# Fitting a nanobody to a polyketide synthase carrier domain

Near the end of a helix, between a lysine and a phenylalanine, sits an asparagine whose side chain and backbone can both donate and accept hydrogen bonds. It belongs to our target, the carrier domain of polyketide synthase 37 from Dictyostelium discoideum. Every binding verdict here is computed from predicted structures, and nothing is measured.

Target sequence: FDNDFYTKSIRGMLCDILELKDKDLNNTVSFSDYGLDSLLSSELSNTIQKNFSILIPSLTLVDNSTINSTVELIKNKL

Starting nanobody: QGQLVESGGGLVQPGGSLRLSCADAGSTFGDGQMAWYRQAPGKERELVARIIEVKVTDYADFVKGRFTISRDNAKSTLYLQMNSLKPEDTAMYYCARPESDGYNLYYYWGQGTRVTVSA

The predicted pose of the binder on its target:
Amino acid sequence: FDNDFYTKSIRGMLCDILELKDKDLNNTVSFSDYGLDSLLSSELSNTIQKNFSILIPSLTLVDNSTINSTVELIKNKL
Amino acid sequence: QGQLVESGGGLVQPGGSLRLSCADAGSTFGDGQMAWYRQAPGKERELVARIIEVKVTDYADFVKGRFTISRDNAKSTLYLQMNSLKPEDTAMYYCARPESDGYNLYYYWGQGTRVTVSA
Repeated sequence: FDNDFYTKSIRGMLCDILELKDKDLNNTVSFSDYGLDSLLSSELSNTIQKNFSILIPSLTLVDNSTINSTVELIKNKL
Repeated sequence: QGQLVESGGGLVQPGGSLRLSCADAGSTFGDGQMAWYRQAPGKERELVARIIEVKVTDYADFVKGRFTISRDNAKSTLYLQMNSLKPEDTAMYYCARPESDGYNLYYYWGQGTRVTVSA
């Protein structure tokens, strides 16, 4: 299985939720710098839970999460 | 609750191709993961390919480059294109919809479609 599946998945979810293009995402930039707020972070948290069976609180996502830190969290809980 | 129905299996020679389909007769496909699993006689069910709603895909190493998973959300249909088939691909193939309650992963399974690859 592909090692970057989770990275590609989180990037795809961000593009969908925030209406961004993949080329505009950086794996080390905080989600809040892309405009993720408390409402949108709840949507992202729900989507992660539906696809990976991992609960990441929406507050965690809006606080200081990046694509890289979120993928690490998912992989550590698997 | 949805009901998953697989089709497209059959008998094929080595090197041949098949396209499996999975329809969700009871609901439209959601924003969750869909997957194909297979089970050969006397073996455990194993993941073949998975896809999430944003069409990001993942494949088991034993099928990588030969199989392609895809979904058509308008038709509520999941596909598995199987190329360069080998006798070891002989199995029942199952469509699966993983669901989560936050802590546990559950599967809705179809009845399966049989694929036989024989010389």

Numbering runs sequentially along each chain, without an antibody scheme. In the starting model, that asparagine, Asn51, hydrogen bonds with Gln33 in the binder's first recognition loop, CDR1. CDR2 lies across target Phe5, Lys8, Ser9 and Gly12, while the framework meets target Phe1. Each candidate is built from the best design so far and compared with it.

## CDR2 and the target's N-terminal stretch

What happens on changing the binder's isoleucine 52 to glycine and leucine 105 to alanine?

Prediction: binding is reduced, and the model finds no reliable docking. Ile52 normally rests against target Phe5, Ser9 and Asn51, whereas Leu105 only grazes target Ser53. Losing the isoleucine seems the likelier cause, though neither substitution is tested alone.

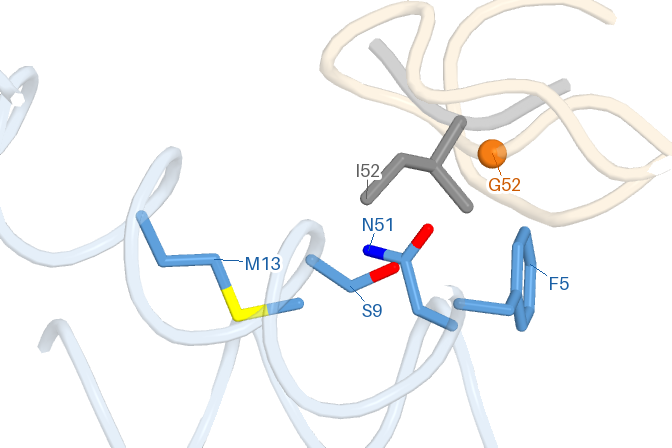
Isoleucine 52 to glycine, with the old side chain in gray, the new residue in orange, and target Phe5, Ser9, Met13 and Asn51 in blue. Only one of the repeated predictions is pictured each time, with dashes for its possible hydrogen bonds; the discussion ignores those that don't recur across predictions.

How about glutamine 33 to valine with valine 54 to serine?

Prediction: the effect is negative, with the binder's placement uncertain. Valine lacks the amide that Gln33 offers target Asn51, and serine presents less nonpolar surface to target Gly12. Either could matter.

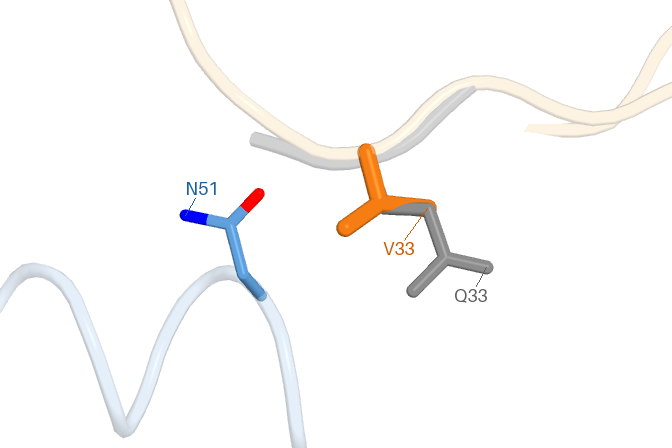
Glutamine 33 to valine beside target Asn51, with the variant overlaid on the earlier pose.

And if valine 54 to serine accompanies aspartate 58 to methionine?

Prediction: affinity decreases, and no dependable complex emerges. Asp58 touches target Phe1, Asp2 and Phe5 and hydrogen bonds to the Asp2 backbone, a bond methionine would probably forfeit.

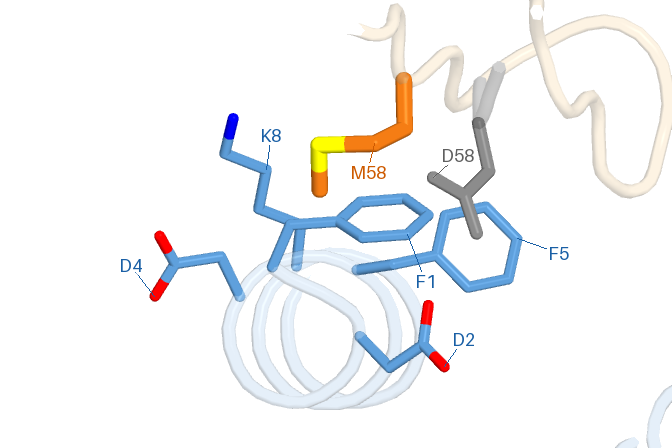
Aspartate 58 to methionine near target Phe1, Asp2 and Phe5.

What follows from arginine 50 to methionine, threonine 57 to tryptophan and aspartate 58 to tryptophan?

Prediction: the trio is harmful. All three original residues lie by target Phe5, although Thr57 hardly reaches it. Two large rings may crowd this area, but the modelled arrangement is too uncertain to tell.

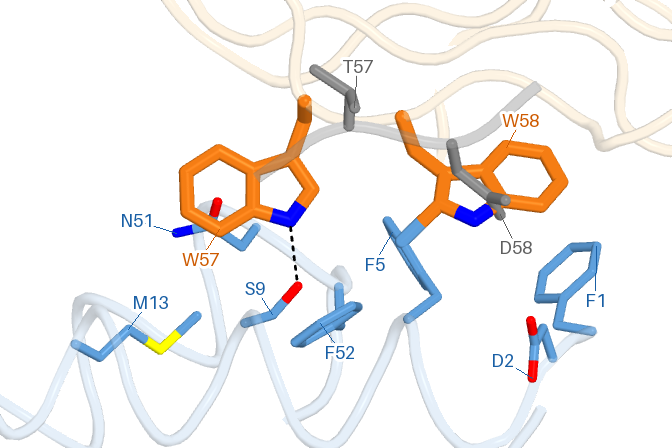
Aspartate 58 and threonine 57 to tryptophan, near target Phe1, Asp2 and Phe5.

## The loops around target Asn51 and Phe52

How does a candidate fare with lysine 55 to glycine, proline 98 to leucine and leucine 105 to proline?

Prediction: binding is improved, and all three carry forward. Pro98 has no stable partner, but Leu98 reaches target Phe52, a natural match for a hydrophobic side chain. Pro105 settles against target Ser53, and binder Val54 gains contact with target Asp16. Position 55 stays off the interface, so any contribution from glycine is presumably through loop shape.

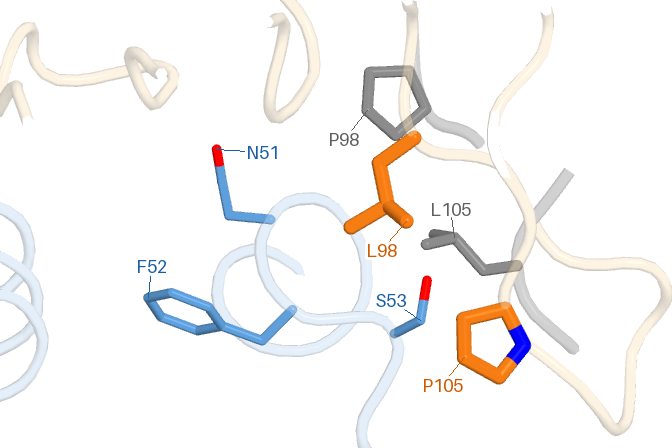
Proline 98 to leucine and leucine 105 to proline, with target Asn51, Phe52 and Ser53.

What about arginine 50 to tyrosine, glutamate 53 to serine and threonine 57 to isoleucine?

Prediction: affinity is much lower. Beforehand, Arg50 leans on target Phe5, Thr57 brushes it, and Glu53 makes a backbone hydrogen bond with target Asn51. Afterwards there is no trustworthy pose, so contacts cannot identify the cause.

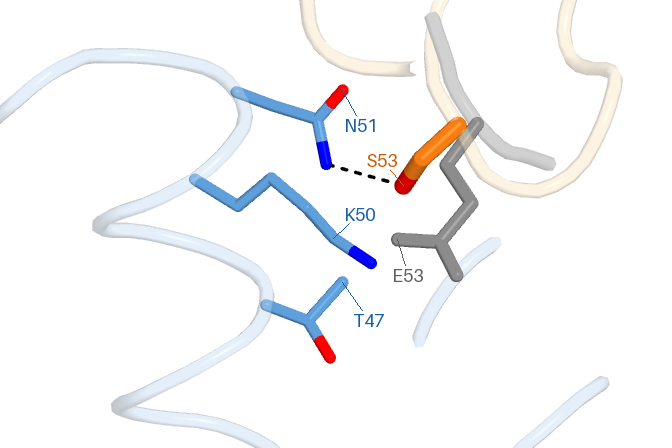
Glutamate 53 to serine near target Thr47, Lys50 and Asn51.

What if glutamate 53 to serine comes with valine 54 to threonine?

Prediction: affinity increases, making this the best design so far. Binder Ser53 keeps the backbone bond to target Asn51 and adds another hydrogen bond to it, plausibly because a short hydroxyl side chain fits there. Thr54 retains target Met13 but gives up valine's contacts with Gly12 and Asp16.

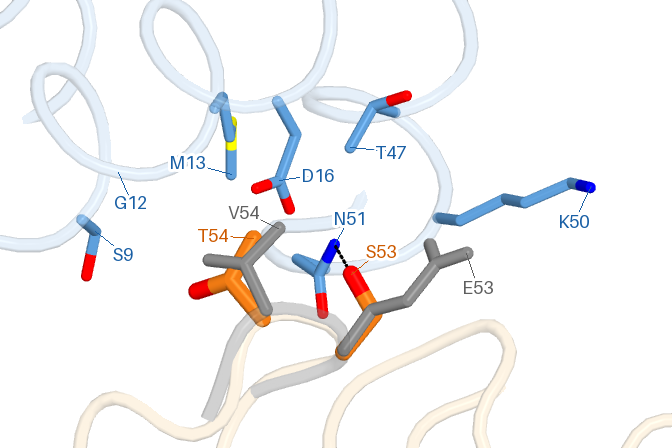
Valine 54 to threonine and glutamate 53 to serine, with target Gly12, Met13, Asp16 and Asn51.

Where do arginine 50 to methionine and serine 100 to glutamine lead?

Prediction: binding is reduced. Met50 still meets target Phe5, and Gln100 turns a glancing touch on target Ser53 into packing and a hydrogen bond. These contacts do not explain the decline.

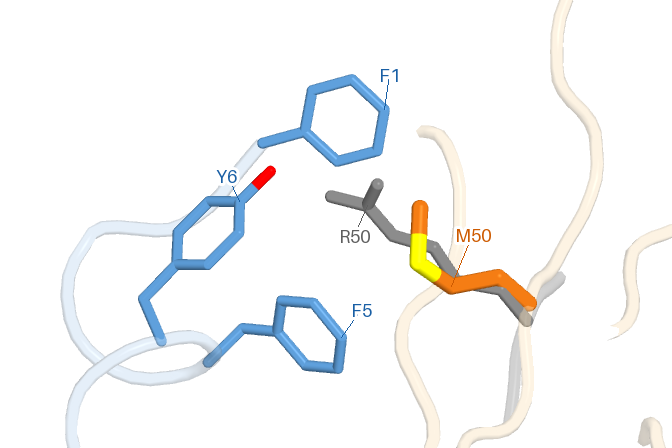
Arginine 50 to methionine beside target Phe1, Phe5 and Tyr6.

What is the effect of isoleucine 52 to leucine with leucine 98 to proline?

Prediction: it is negative. Leu52 keeps isoleucine's partners and adds target Phe52, while binder Asp31 gains contact with target Lys50. However, position 98 loses its own hold on Phe52, and binder Val56 leaves target Ser9. Those losses may outweigh the gains.

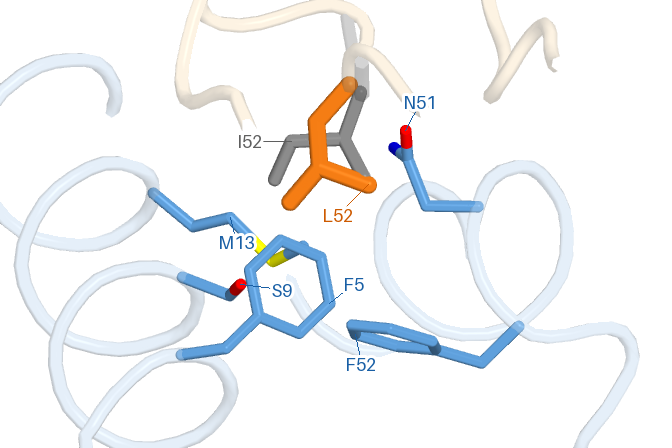
Isoleucine 52 to leucine among target Phe5, Ser9, Asn51 and Phe52.

## CDR1 and CDR3 along target Lys50 to Ser53

How do aspartate 31 to isoleucine and serine 100 to alanine perform?

Prediction: the pair is helpful, and both are kept. Asp31 forms a salt bridge with target Lys50 in the starting design, but by now scarcely touches it. Ile31 packs against that lysine, and Ala100 contacts both it and target Ser53, which Ser100 only skims. Lysine's long carbon stem may suit these nonpolar neighbours.

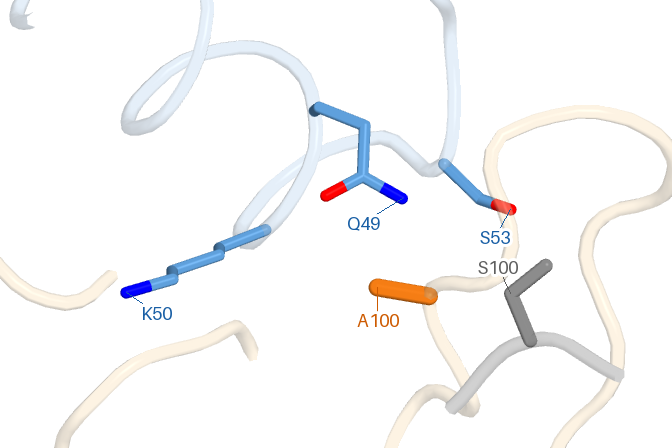
Serine 100 to alanine with target Gln49, Lys50 and Ser53.

What comes of threonine 54 to lysine and leucine 98 to threonine?

Prediction: affinity decreases sharply. Lys54 keeps target Met13 and adds a salt bridge to Asp16. Thr98 trades packing on target Phe52 for a hydrogen bond to the Lys50 backbone, and binder Ala100 loses both its partners. The new polar interactions apparently fail to repay the lost packing.

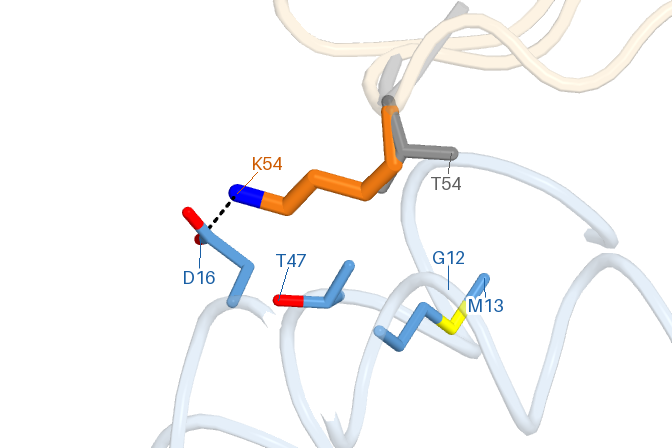
Threonine 54 to lysine near target Gly12, Met13 and Asp16.

And glycine 102 to asparagine with proline 105 to leucine?

Prediction: the effect is strongly negative. Gly102's backbone hydrogen bond to target Ser53 disappears, and binder Ala100 leaves target Lys50. Leu105 does contact target Ser53, which Pro105 by now barely reaches. Glycine permits unusual backbone angles and proline restricts them, so replacing both may reshape CDR3.

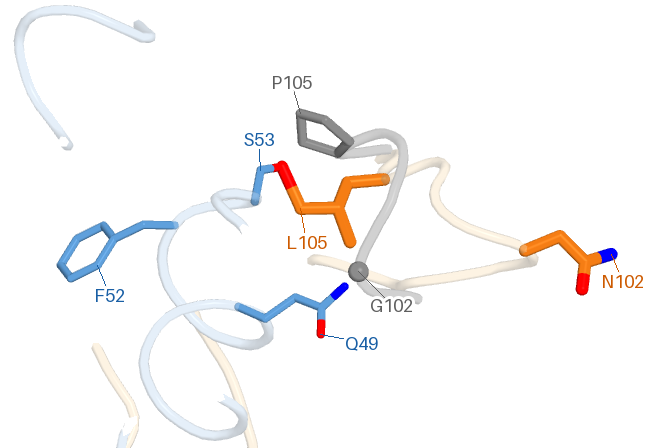
Glycine 102 to asparagine and proline 105 to leucine near target Gln49, Phe52 and Ser53, with the old binder overlaid on the new pose.

How does the interface respond to glutamine 33 to leucine and alanine 100 to serine?

Prediction: binding is greatly reduced. Leu33 exchanges glutamine's hydrogen bonds with target Asn51 for contacts with Phe5 and Phe52, while Ser100 keeps target Ser53 but loses Lys50. Binder Pro105 gains target Leu78, yet binder Asp58 and Asp61 lose their bonds to the target's N-terminal backbone, suggesting a wider shift.

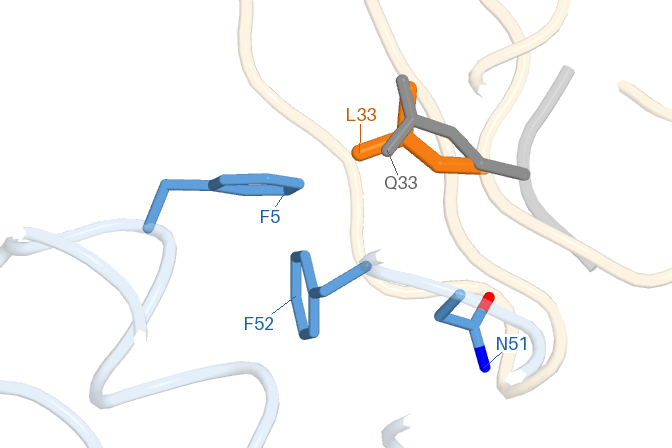
Glutamine 33 to leucine with target Phe5, Asn51 and Phe52.

What about glutamine 33 to phenylalanine with leucine 98 to asparagine?

Prediction: affinity is far lower. Phe33 preserves packing and its own backbone bond with target Asn51, but its ring cannot supply glutamine's side-chain bond. Asn98 leaves target Phe52 to hydrogen bond with target Ser53, which binder Ala100 releases. Extra contact between binder Asp58 and target Asp2 seems poor compensation.

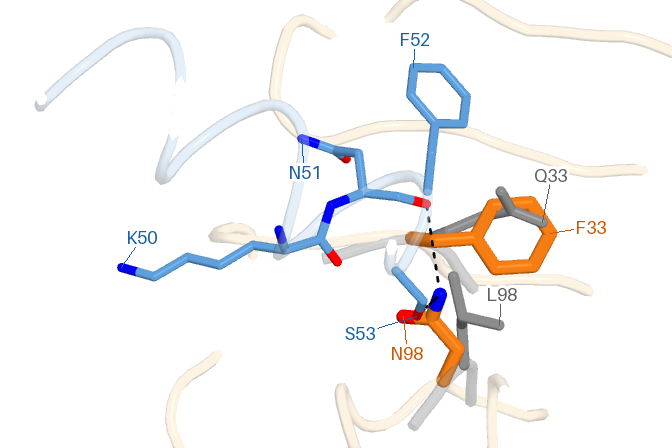
Leucine 98 to asparagine and glutamine 33 to phenylalanine, along target Lys50 to Ser53.

How does a candidate rank with glutamine 33 to leucine, leucine 98 to proline and aspartate 101 to glycine?

Prediction: the combination is very harmful. Leu33 stays on target Asn51 without the side-chain bond, Pro98 misses target Phe52, and Gly101 lacks aspartate's backbone bond to target Ser53. Binder Ala100 also loses its packing, so CDR3 appears to loosen broadly.

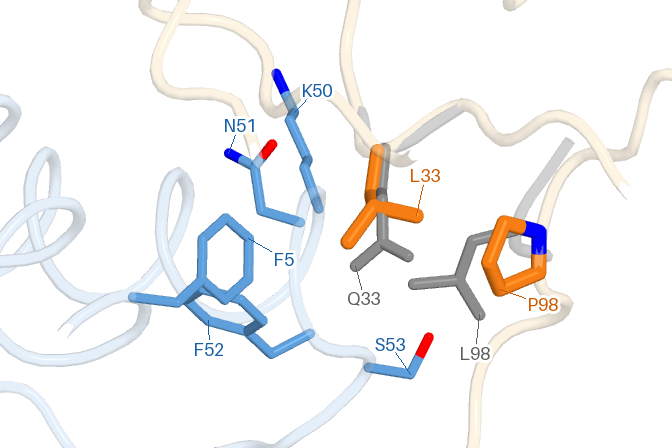
Glutamine 33 to leucine and leucine 98 to proline, near target Asn51, Phe52 and Ser53.

## The edges at target Asp2 and Ser53

What happens with aspartate 58 to proline and tyrosine 103 to phenylalanine?

Prediction: binding is severely reduced, with no credible docked arrangement. Proline cannot reproduce Asp58's hydrogen bond to the target Asp2 backbone and may distort the binder's strand. Tyr103 only brushes target Ser53, making it the weaker suspect, though it cannot be excluded.

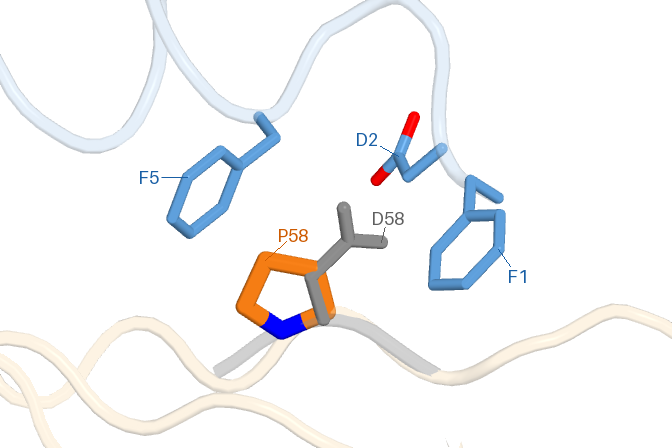
Aspartate 58 to proline near target Phe1, Asp2 and Phe5, with the variant overlaid on the earlier pose.

## The whole interface

The best design overall differs from the start by Ile31, Ser53, Thr54, Gly55, Leu98, Ala100 and Pro105. Its interface is confidently modelled, and its predicted binding is greatly improved.

Its sequence: QGQLVESGGGLVQPGGSLRLSCADAGSTFGIGQMAWYRQAPGKERELVARIISTGVTDYADFVKGRFTISRDNAKSTLYLQMNSLKPEDTAMYYCARLEADGYNPYYYWGQGTRVTVSA

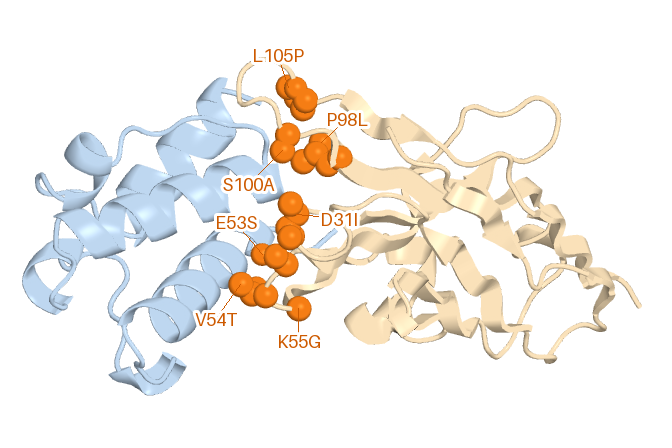
The final complex, with the target pale blue, the binder pale orange and side chains that differ from the start as orange spheres.

Because the substitutions come in groups, preferences at single positions are inferences. Around target Asn51, the predictions favor hydrogen-bonding side chains, an amide at binder position 33 and a small hydroxyl at 53. Nearby they favor nonpolar packing: binder Ile52 against target Phe5 and Phe52, Leu98 against target Phe52, and Ile31 and Ala100 along target Lys50.

At one edge, the favored binder keeps Arg50 and Val56 on target Phe5, with Asp58 and Asp61 bonded to the target's N-terminal backbone. At the other, it keeps a CDR3 shape that lets Asp101 and Gly102 make backbone bonds to target Ser53.

The predictions argue against hydrophobic replacements at binder positions 33 and 58, proline or polar residues at 98, and replacing Gly102 and Pro105 together. They also disfavor gaining a salt bridge or hydrogen bond at the cost of CDR3's packing on target Lys50, Phe52 and Ser53.